User: How does this 88-residue minibinder sit on its target, a cupin domain-containing protein from Alphaproteobacteria?

Target: MSKVNLAQKLALFDSHWDPKVIADYNGNDIMVVKFVGEFPFHKHEETDDFFLILEGEVILDQEGGHSITLGVGELCVIPRGIVHRPRAEHEAKVLLIEPHGIANSGDGNENMAAPKDWI

Starting design: SEEELARKQEAVIQHFPEEVQEAVRRLIRKAANGEEITNREFMEAFRLAERENGRYGKQLLWLLVRFYNAVAVRHGLPANGSALAAEV

Predicted structure:
């Protein structure tokens, strides 16, 4: 077992919208990412989205005009199929949890899946 | 860099069927040429990619946004994704 310090990991990169994997947990990537500006509206068909705010403020826009604002220590789970857009006026630091993206073909190469940006 | 992002995108795209590859490459060309990409176009390409391979589809989503933002300033567009058209 090994400890992860979120602040130390976040200090290792400056790029935005660039998720970095910091732990593997029950078939999920735990990642940190820096947000600034607007991400496109999008949805995921098979998985929910998870956002936990570590620093700053993130606004989650939902299709149809509804929005929520998340500050430090707040989280949101966006159900699959919901069209949404995260945005941040100033740089925000966010923790994400995403499934590894099980290959639906069942090819068994999950451990050899796409290169992860581990830090 | 824009060049590094383009190489990363190509390495990911090759894992998809030709239909998906063509849809994504069309968006990359539009971004590189300063052409408008609608949210509908973006969502369709991503939906196709994610259904084929969720991990590579999500990685491609992040790379495409980063590539778009990297080239946006060169075309006189706002950086950080604000130039993508919204569609409801």
């Amino acid at each position: 077992m090994s400890k992860v310090n979120l602040a130390q990991k976040l200090a290792l990169f400056d790029s935005h919208w660039d998720p970095k994997v910091i732990a593997d947990y029950n078939g999920n990537d735990i990642m940190v990412v820096k947000f600034v500006g607007e991400f496109p509206f999008h949805k995921h068909e098979e998985t929910d989205d998870f956002f936990l705010i570590l620093e700053g403020e993130v606004i989650l826009d939902q299709e149809g005009g509804h929005s929520i604002t998340l500050g430090v220590g707040e989280l949101c789970v966006i159900p699959r199929g919901i069209v949404h857009r995260p945005r941040a006026e100033h740089e925000a630091k966010v923790l994400l949890i995403e499934p590894h993206g099980i290959a639906n073909s069942g090819d068994g190469n999950e451990n050899m899946a796409a290169p992860k940006d581990w830090i | 860099s824009e060049e590094e992002l383009a190489r990363k995108q190509e390495a990911v795209i090759q894992h998809f069927p030709e239909e998906v590859q063509e849809a994504v490459r069309r968006l990359i060309r539009k971004a590189a040429n300063g052409e408008e990409i609608t949210n509908r176009e973006f969502m369709e390409a991503f939906r196709l990619a994610e259904r084929e391979n969720g991990r590579y589809g999500k990685q491609l989503l992040w790379l495409l946004v980063r590539f778009y933002n990297a080239v946006a300033v060169r075309h006189g567009l706002p950086a950080n994704g604000s130039a993508l058209a919204a569609e409801v």

Model: All structures and binding effects here are computed predictions, not measurements. Binder helix 3 lies along the target's P40–E45 loop. On helix 4, W62 and V65 meet a hydrophobic patch around target W17 and F39, while R66 forms a salt bridge with target D18. This is our first template, meaning the best design so far, on which mutations are made.

User: What does R55P do in the first round?

Model: R55, in the loop before helix 4, hydrogen-bonds to target H100 and touches G101 and A114. The mutation is predicted to stabilize the complex and joins the template. Proline touches only target G101, and the binder shifts, pairing its K8 with target D117. Removing a positive charge near target K116 may help, as may stiffening the loop.

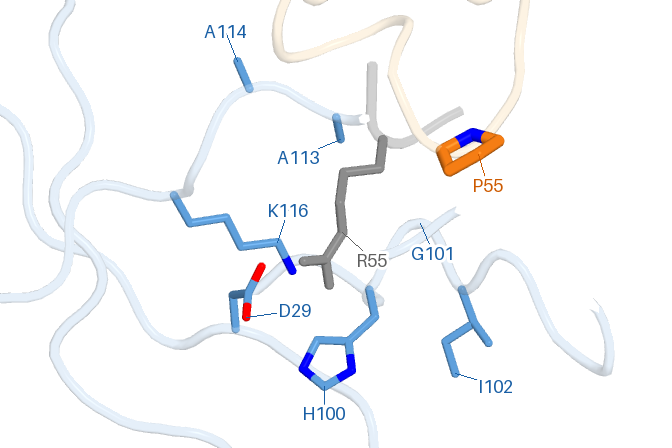
R55P near target H100, G101 and K116, with the old side chain gray, the new one orange and target residues blue. These views use one predicted model apiece and draw its polar contacts as dashes; the description keeps to bonds found in a majority of the models.

User: What about E50Q with P55L?

Model: E50, on helix 3, touches target H42 and hydrogen-bonds to the K43 backbone; P55 meets target G101. Predicted binding is greatly reduced. Those contacts survive and leucine adds target A114, but binder R47 loses its hydrogen bond to target F41. Lost charge or loop rigidity could be responsible.

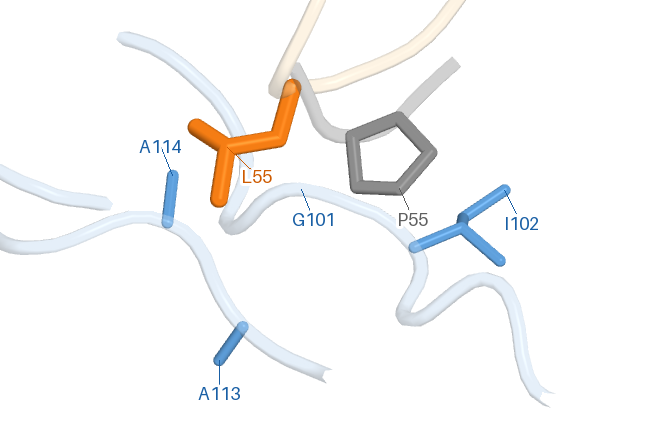
P55L beside target G101 and A114.

User: And F42M, L61H and W62L?

Model: F42 rests on target P40, L61 grazes target F39 and H44, and W62 covers the hydrophobic patch. The combination is computed to be highly unfavorable. No reliable pose emerges, perhaps because two aromatic rings disappear as a polar side chain arrives.

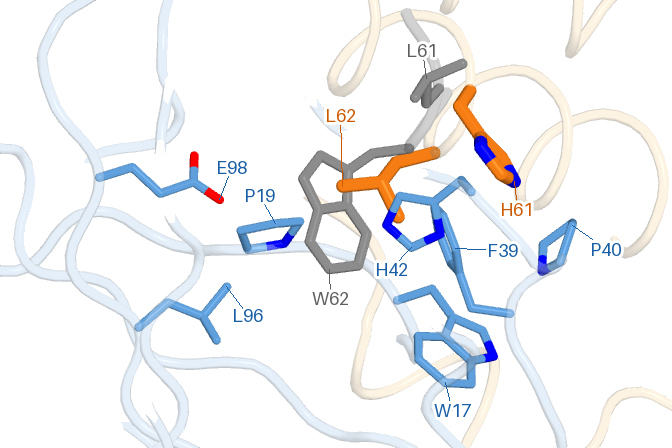
W62L and L61H overlaid on the template's pose, near target W17, P19 and F39.

User: How does N69L fare?

Model: N69, on helix 4, only brushes target W17. The mutation is predicted to destabilize the complex strongly. Leucine is just as peripheral, but the binder shifts, drawing its M43 and F46 off target P40. The local contact does not explain so large an effect.

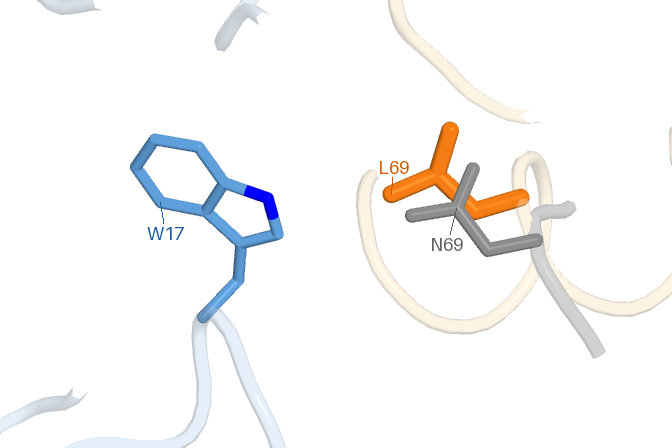
N69L next to target W17.

User: What happens with N53R?

Model: Loop residue N53 lies against target E45 and E46, hydrogen-bonding to the E45 backbone. Predicted binding is reduced. Arginine touches both glutamates but loses that bond and forms no salt bridge, so its charge apparently offers too little in return.

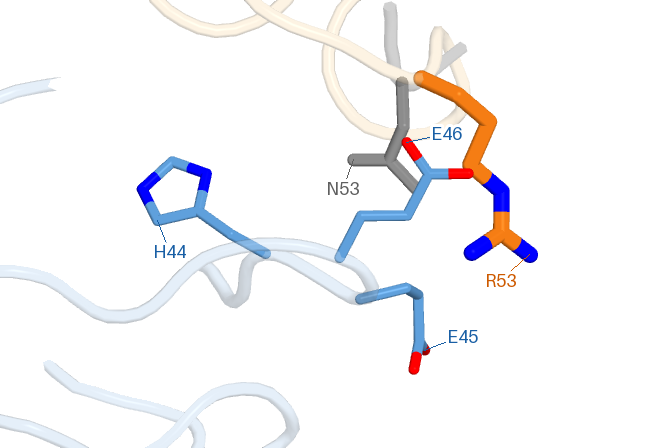
N53R beside target E45 and E46.

User: What about W62R and N80W?

Model: W62 contacts target W17, P19, V33, F35, F39 and L96, while loop residue N80 skims target H16 and V36. This pair is computed to be very unfavorable, leaving the binder's placement uncertain. Putting a charge into the hydrophobic patch is a plausible cause, though N80W may contribute.

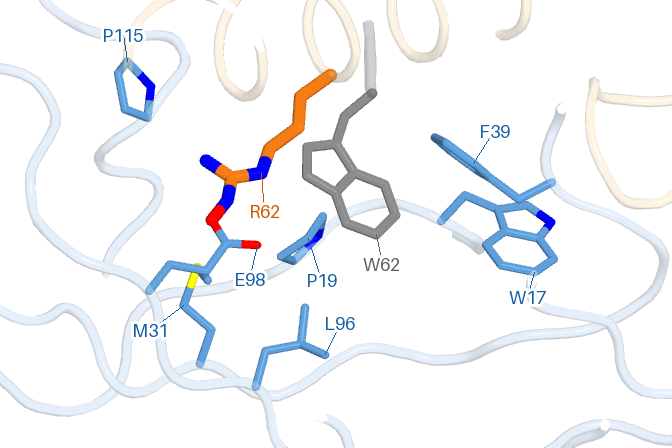
W62R among target W17, P19, F39 and L96.

User: How do Y56A, R66P and E87G turn out?

Model: Y56 touches target A113, R66 engages target W17 and D18, and E87 grazes target E38. Predicted binding is sharply reduced, with no dependable pose. Proline cannot keep the salt bridge and probably distorts helix 4, while the other mutations strip away side-chain surface.

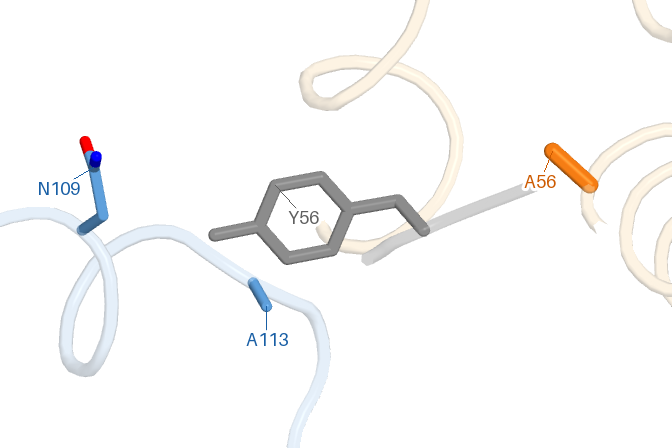
Y56A overlaid on the template's pose, near target N109 and A113.

User: And F46Y with N69Q?

Model: F46, on helix 3, nestles against target F39, P40 and H42; N69 brushes target W17. Together they are predicted to destabilize the complex. Tyrosine adds a hydrogen bond to the target P40 backbone and glutamine stays peripheral, but binder F42 and M43 lose P40. The new bond may not repay that lost packing.

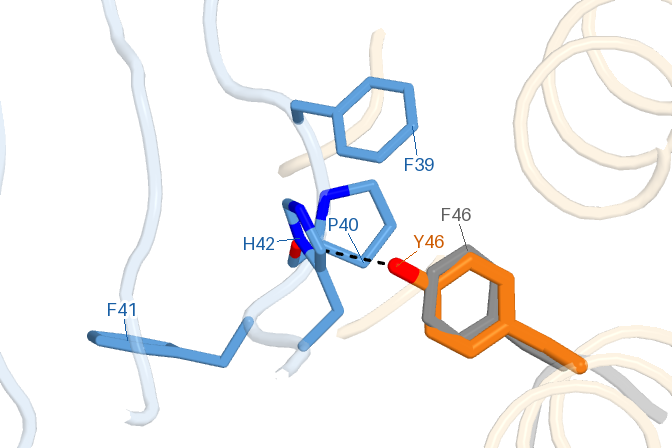
F46Y against target F39, P40 and H42.

User: What if F46I is paired with S82L?

Model: F46 has those same three partners, and S82, on helix 5, lightly contacts target W17 and E38. The result is computed to be unfavorable. In a shifted pose, L82 reaches target P40 but I46 has no stable contact, suggesting that isoleucine lacks the ring's reach.

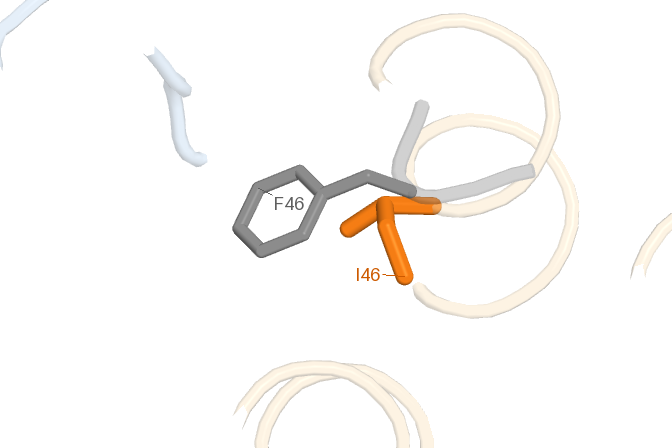
F46I with the old binder overlaid on the new pose and no target residue close enough to draw.

User: What comes of H15D, F46A and E50K?

Model: H15, on helix 1, hydrogen-bonds to the target backbone at M112 and A113, while F46 and E50 hold the loop around target H42. These mutations are predicted to destabilize the complex severely, and no trustworthy pose remains. Losing the ring may matter, but so may either charge change.

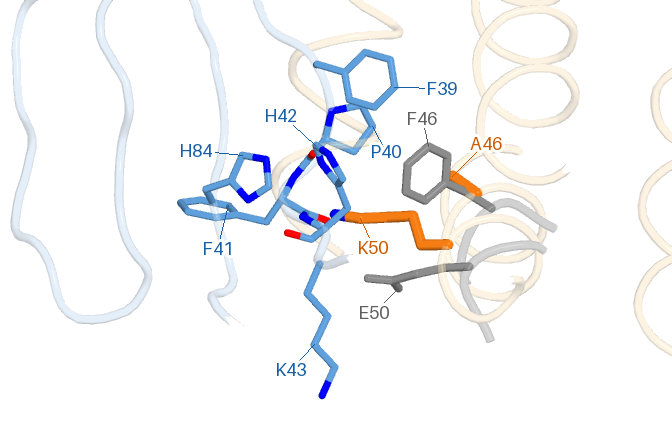
F46A and E50K overlaid on the template's pose, along target F39 to K43.

User: How about E50F and L84V?

Model: E50 contacts target H42 and K43, and L84, on helix 5, leans on target E38. Predicted binding is much reduced, and the new contacts are uncertain. A bulky ring unable to hydrogen-bond to the target backbone may suit position 50 poorly.

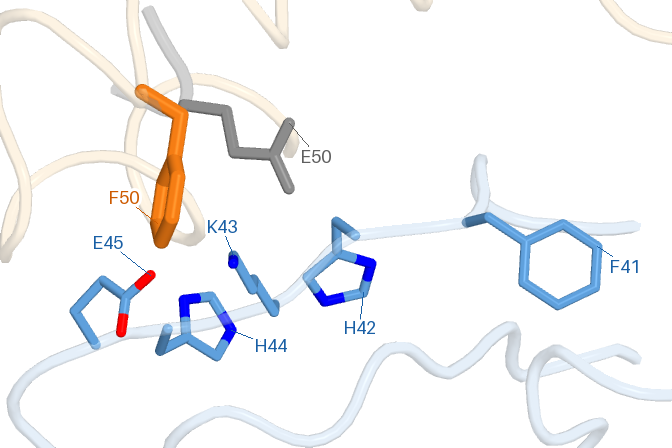
E50F overlaid on the template's pose, near target H42 and K43.

User: What do K58I, R66E and S82M do?

Model: K58, on helix 4, touches target H44, hydrogen-bonds to T47 and pairs with D49. R66 pairs with target D18, and S82 is peripheral. The set is computed to be strongly unfavorable, with no reliable placement. It likely sacrifices both salt bridges and adds repulsion near target D18.

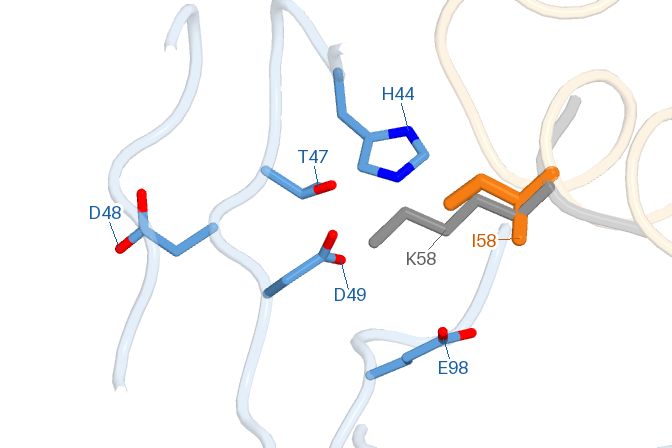
K58I overlaid on the template's pose, near target H44, T47 and D49.

User: And Q59I, W62H and L84H?

Model: Q59 skims target A113, A114 and K116, W62 fills the hydrophobic patch, and L84 meets target E38. Predicted binding is heavily reduced, and the pose is unresolved. Histidine may be too small and polar at 62, although this round cannot separate the three effects.

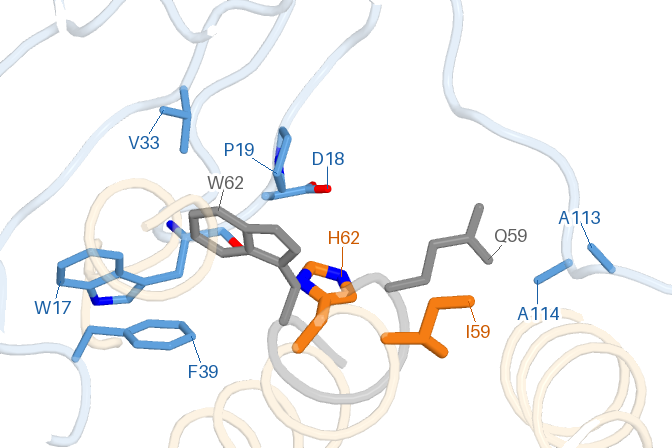
W62H and Q59I overlaid on the template's pose, near target W17, F39 and A114.

User: What does N53R do alongside L84A?

Model: N53 hydrogen-bonds to the target E45 backbone, and L84 rests on target E38. The pair is predicted to destabilize the complex. This time arginine forms a salt bridge with target E46, but A84 has no lasting contact and binder F42 leaves target P40. The lost hydrogen bond and packing seem to outweigh the gains.

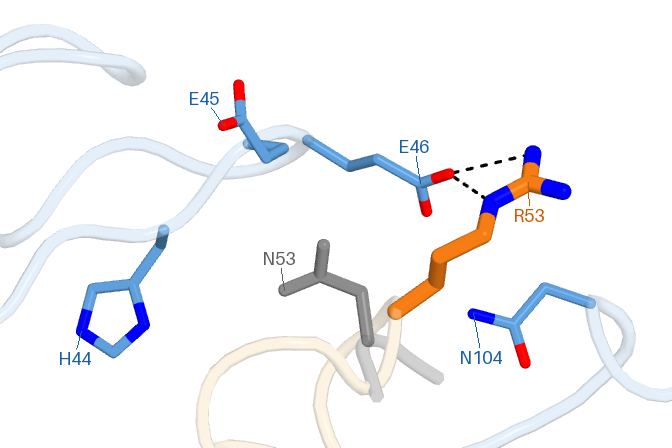
N53R near target H44, E45 and E46.

User: What about G57Q, K58R and V65F?

Model: All lie on helix 4. G57 has no stable contact, K58 meets target H44, T47 and D49, and V65 touches target W17, F39 and P40. Predicted binding is improved, and all three enter the template. Q57 hydrogen-bonds to target H44 and the K43 backbone. R58 keeps lysine's partners, adding hydrogen bonds to target H44 and the D48 backbone and a salt bridge with E98. F65 extends valine's packing to target E38. Both the richer polar network and the larger ring could contribute.

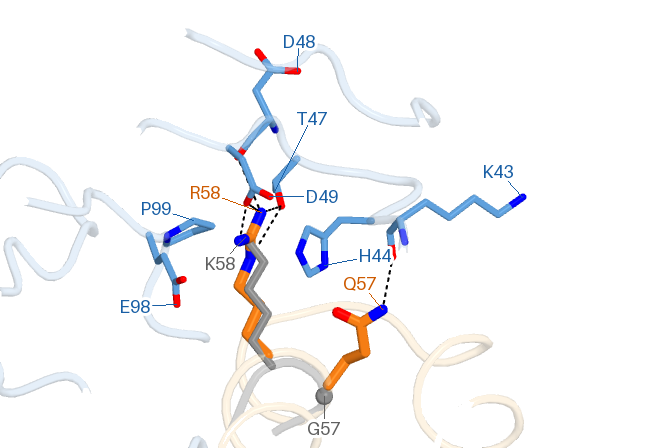
K58R and G57Q among target K43, H44, T47, D49 and E98.

User: How do Y56F, R58M and F65Y compare with that?

Model: Y56 hydrogen-bonds to the target M112 backbone, R58 holds that polar network, and F65 lies on target W17 and E38 to P40. The trio is computed to be very unfavorable. F56 spreads onto target G101 and I102 but loses its hydrogen bond, while Y65 gains one to the target E38 backbone. M58 merely touches target H44 and E98, so its missing charge and hydrogen bonds are a likely cost.

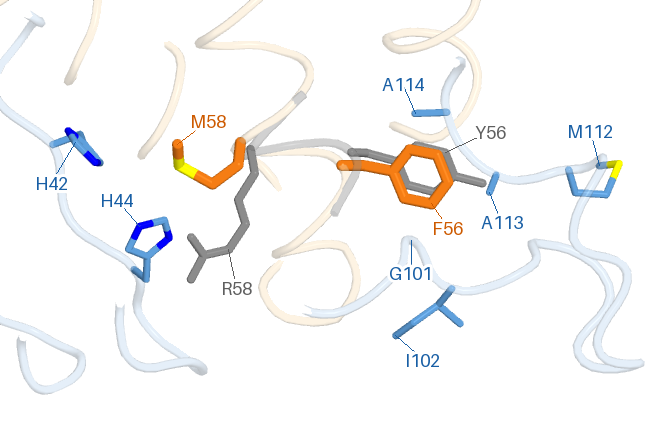
R58M and Y56F near target H44, G101, M112 and A114.

User: What happens with W62Y and N69L?

Model: W62 contacts target W17, P19, F35, F39 and L96, and N69 grazes target W17. The pair is predicted to stabilize the complex and becomes part of the template. Y62 keeps only target W17, P19 and F39, L69 stays peripheral, and binder R58 loses its salt bridge to target E98, so the contacts do not explain the gain. N69L alone is very unfavorable on an earlier template, but the surroundings now differ, and neither mutation can take sole credit.

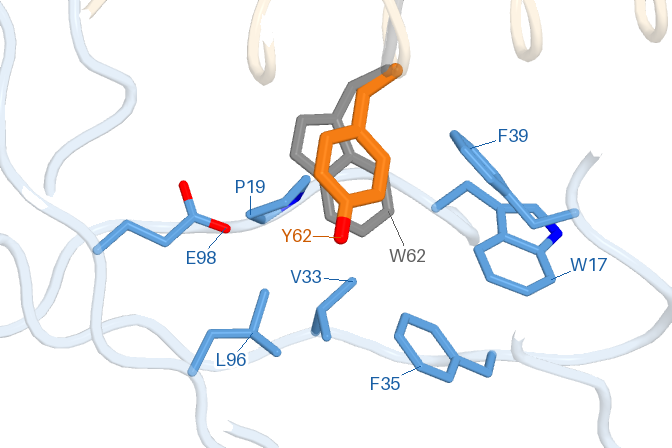
W62Y among target W17, P19, F35, F39 and L96.

User: And N53H with P55Y?

Model: These loop residues touch target E46 and G101, respectively. Predicted binding is greatly reduced. H53 hardly reaches target E46, Y55 moves onto target H100 and K116, and binder F42 and M43 lose target P40. Proline may be holding the loop in a shape that seats helix 3.

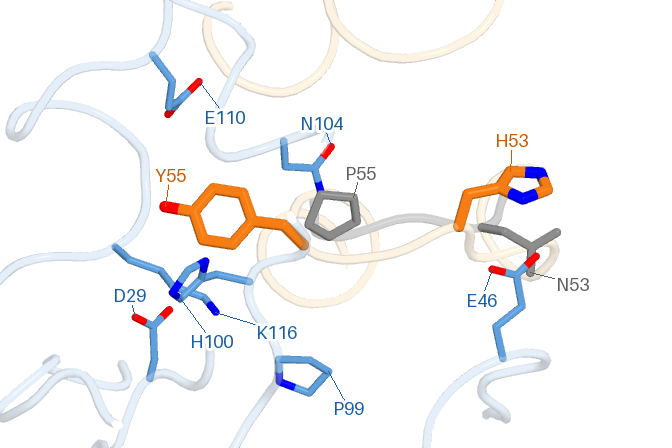
P55Y and N53H near target E46, H100 and K116.

User: What about N53R with Y68F?

Model: N53 touches target E46, while Y68, on helix 4, has no consistent target contact. This round is computed to be unfavorable. R53 reaches target E45 and E46, and F68 still finds no partner. Binder F42 and M43 again lose target P40, which may account for the decline.

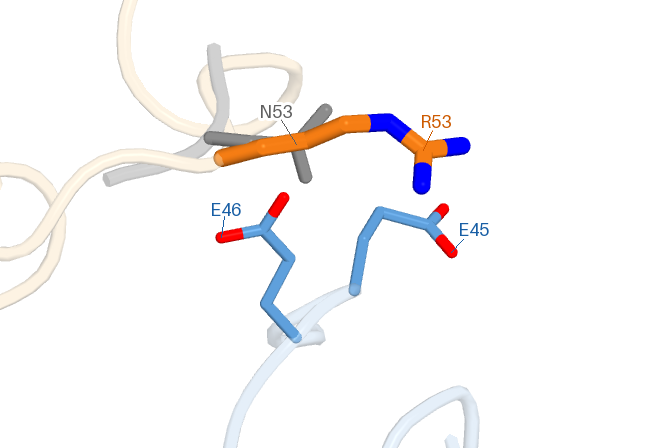
N53R alongside target E45 and E46.

User: Which design is best overall?

Model: It carries R55P, G57Q, K58R, W62Y, V65F and N69L. Its predicted binding is greatly improved over the start, and its interface is modelled with confidence.

Final design: SEEELARKQEAVIQHFPEEVQEAVRRLIRKAANGEEITNREFMEAFRLAERENGPYQRQLLYLLFRFYLAVAVRHGLPANGSALAAEV

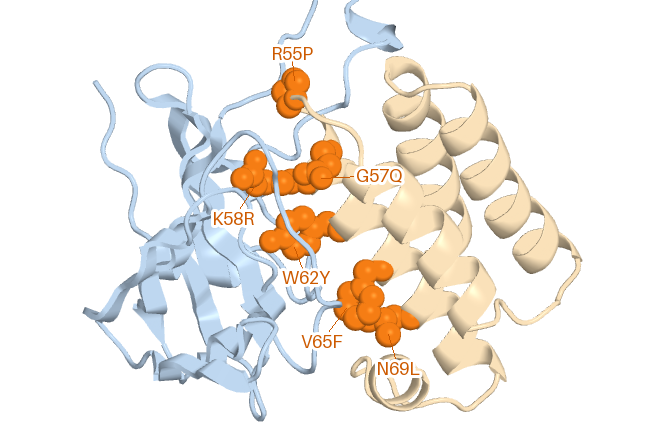
The final complex, with the target pale blue, the binder pale orange and side chains that differ from the start as orange spheres.

User: What does this target want from a binder?

Model: The predictions favor aromatic packing bordered by polar contacts. On helix 4, that means Y62 and F65 against target W17 and F39, Q57 hydrogen-bonding to target K43 and H44, and positive R58 and R66 facing target D49 and D18. On helix 3, they favor hydrophobic F42, M43 and F46 around target P40, with E50 reaching the target K43 backbone. Between the helices, they prefer asparagine at 53 and proline at 55.

They disfavor leucine, histidine or arginine at 62, removing the positive charges at 58 and 66, replacing F46, and putting proline in helix 4, though these lessons all come from combined mutations. They also caution against chasing an extra hydrogen bond or salt bridge at the expense of packing on target P40.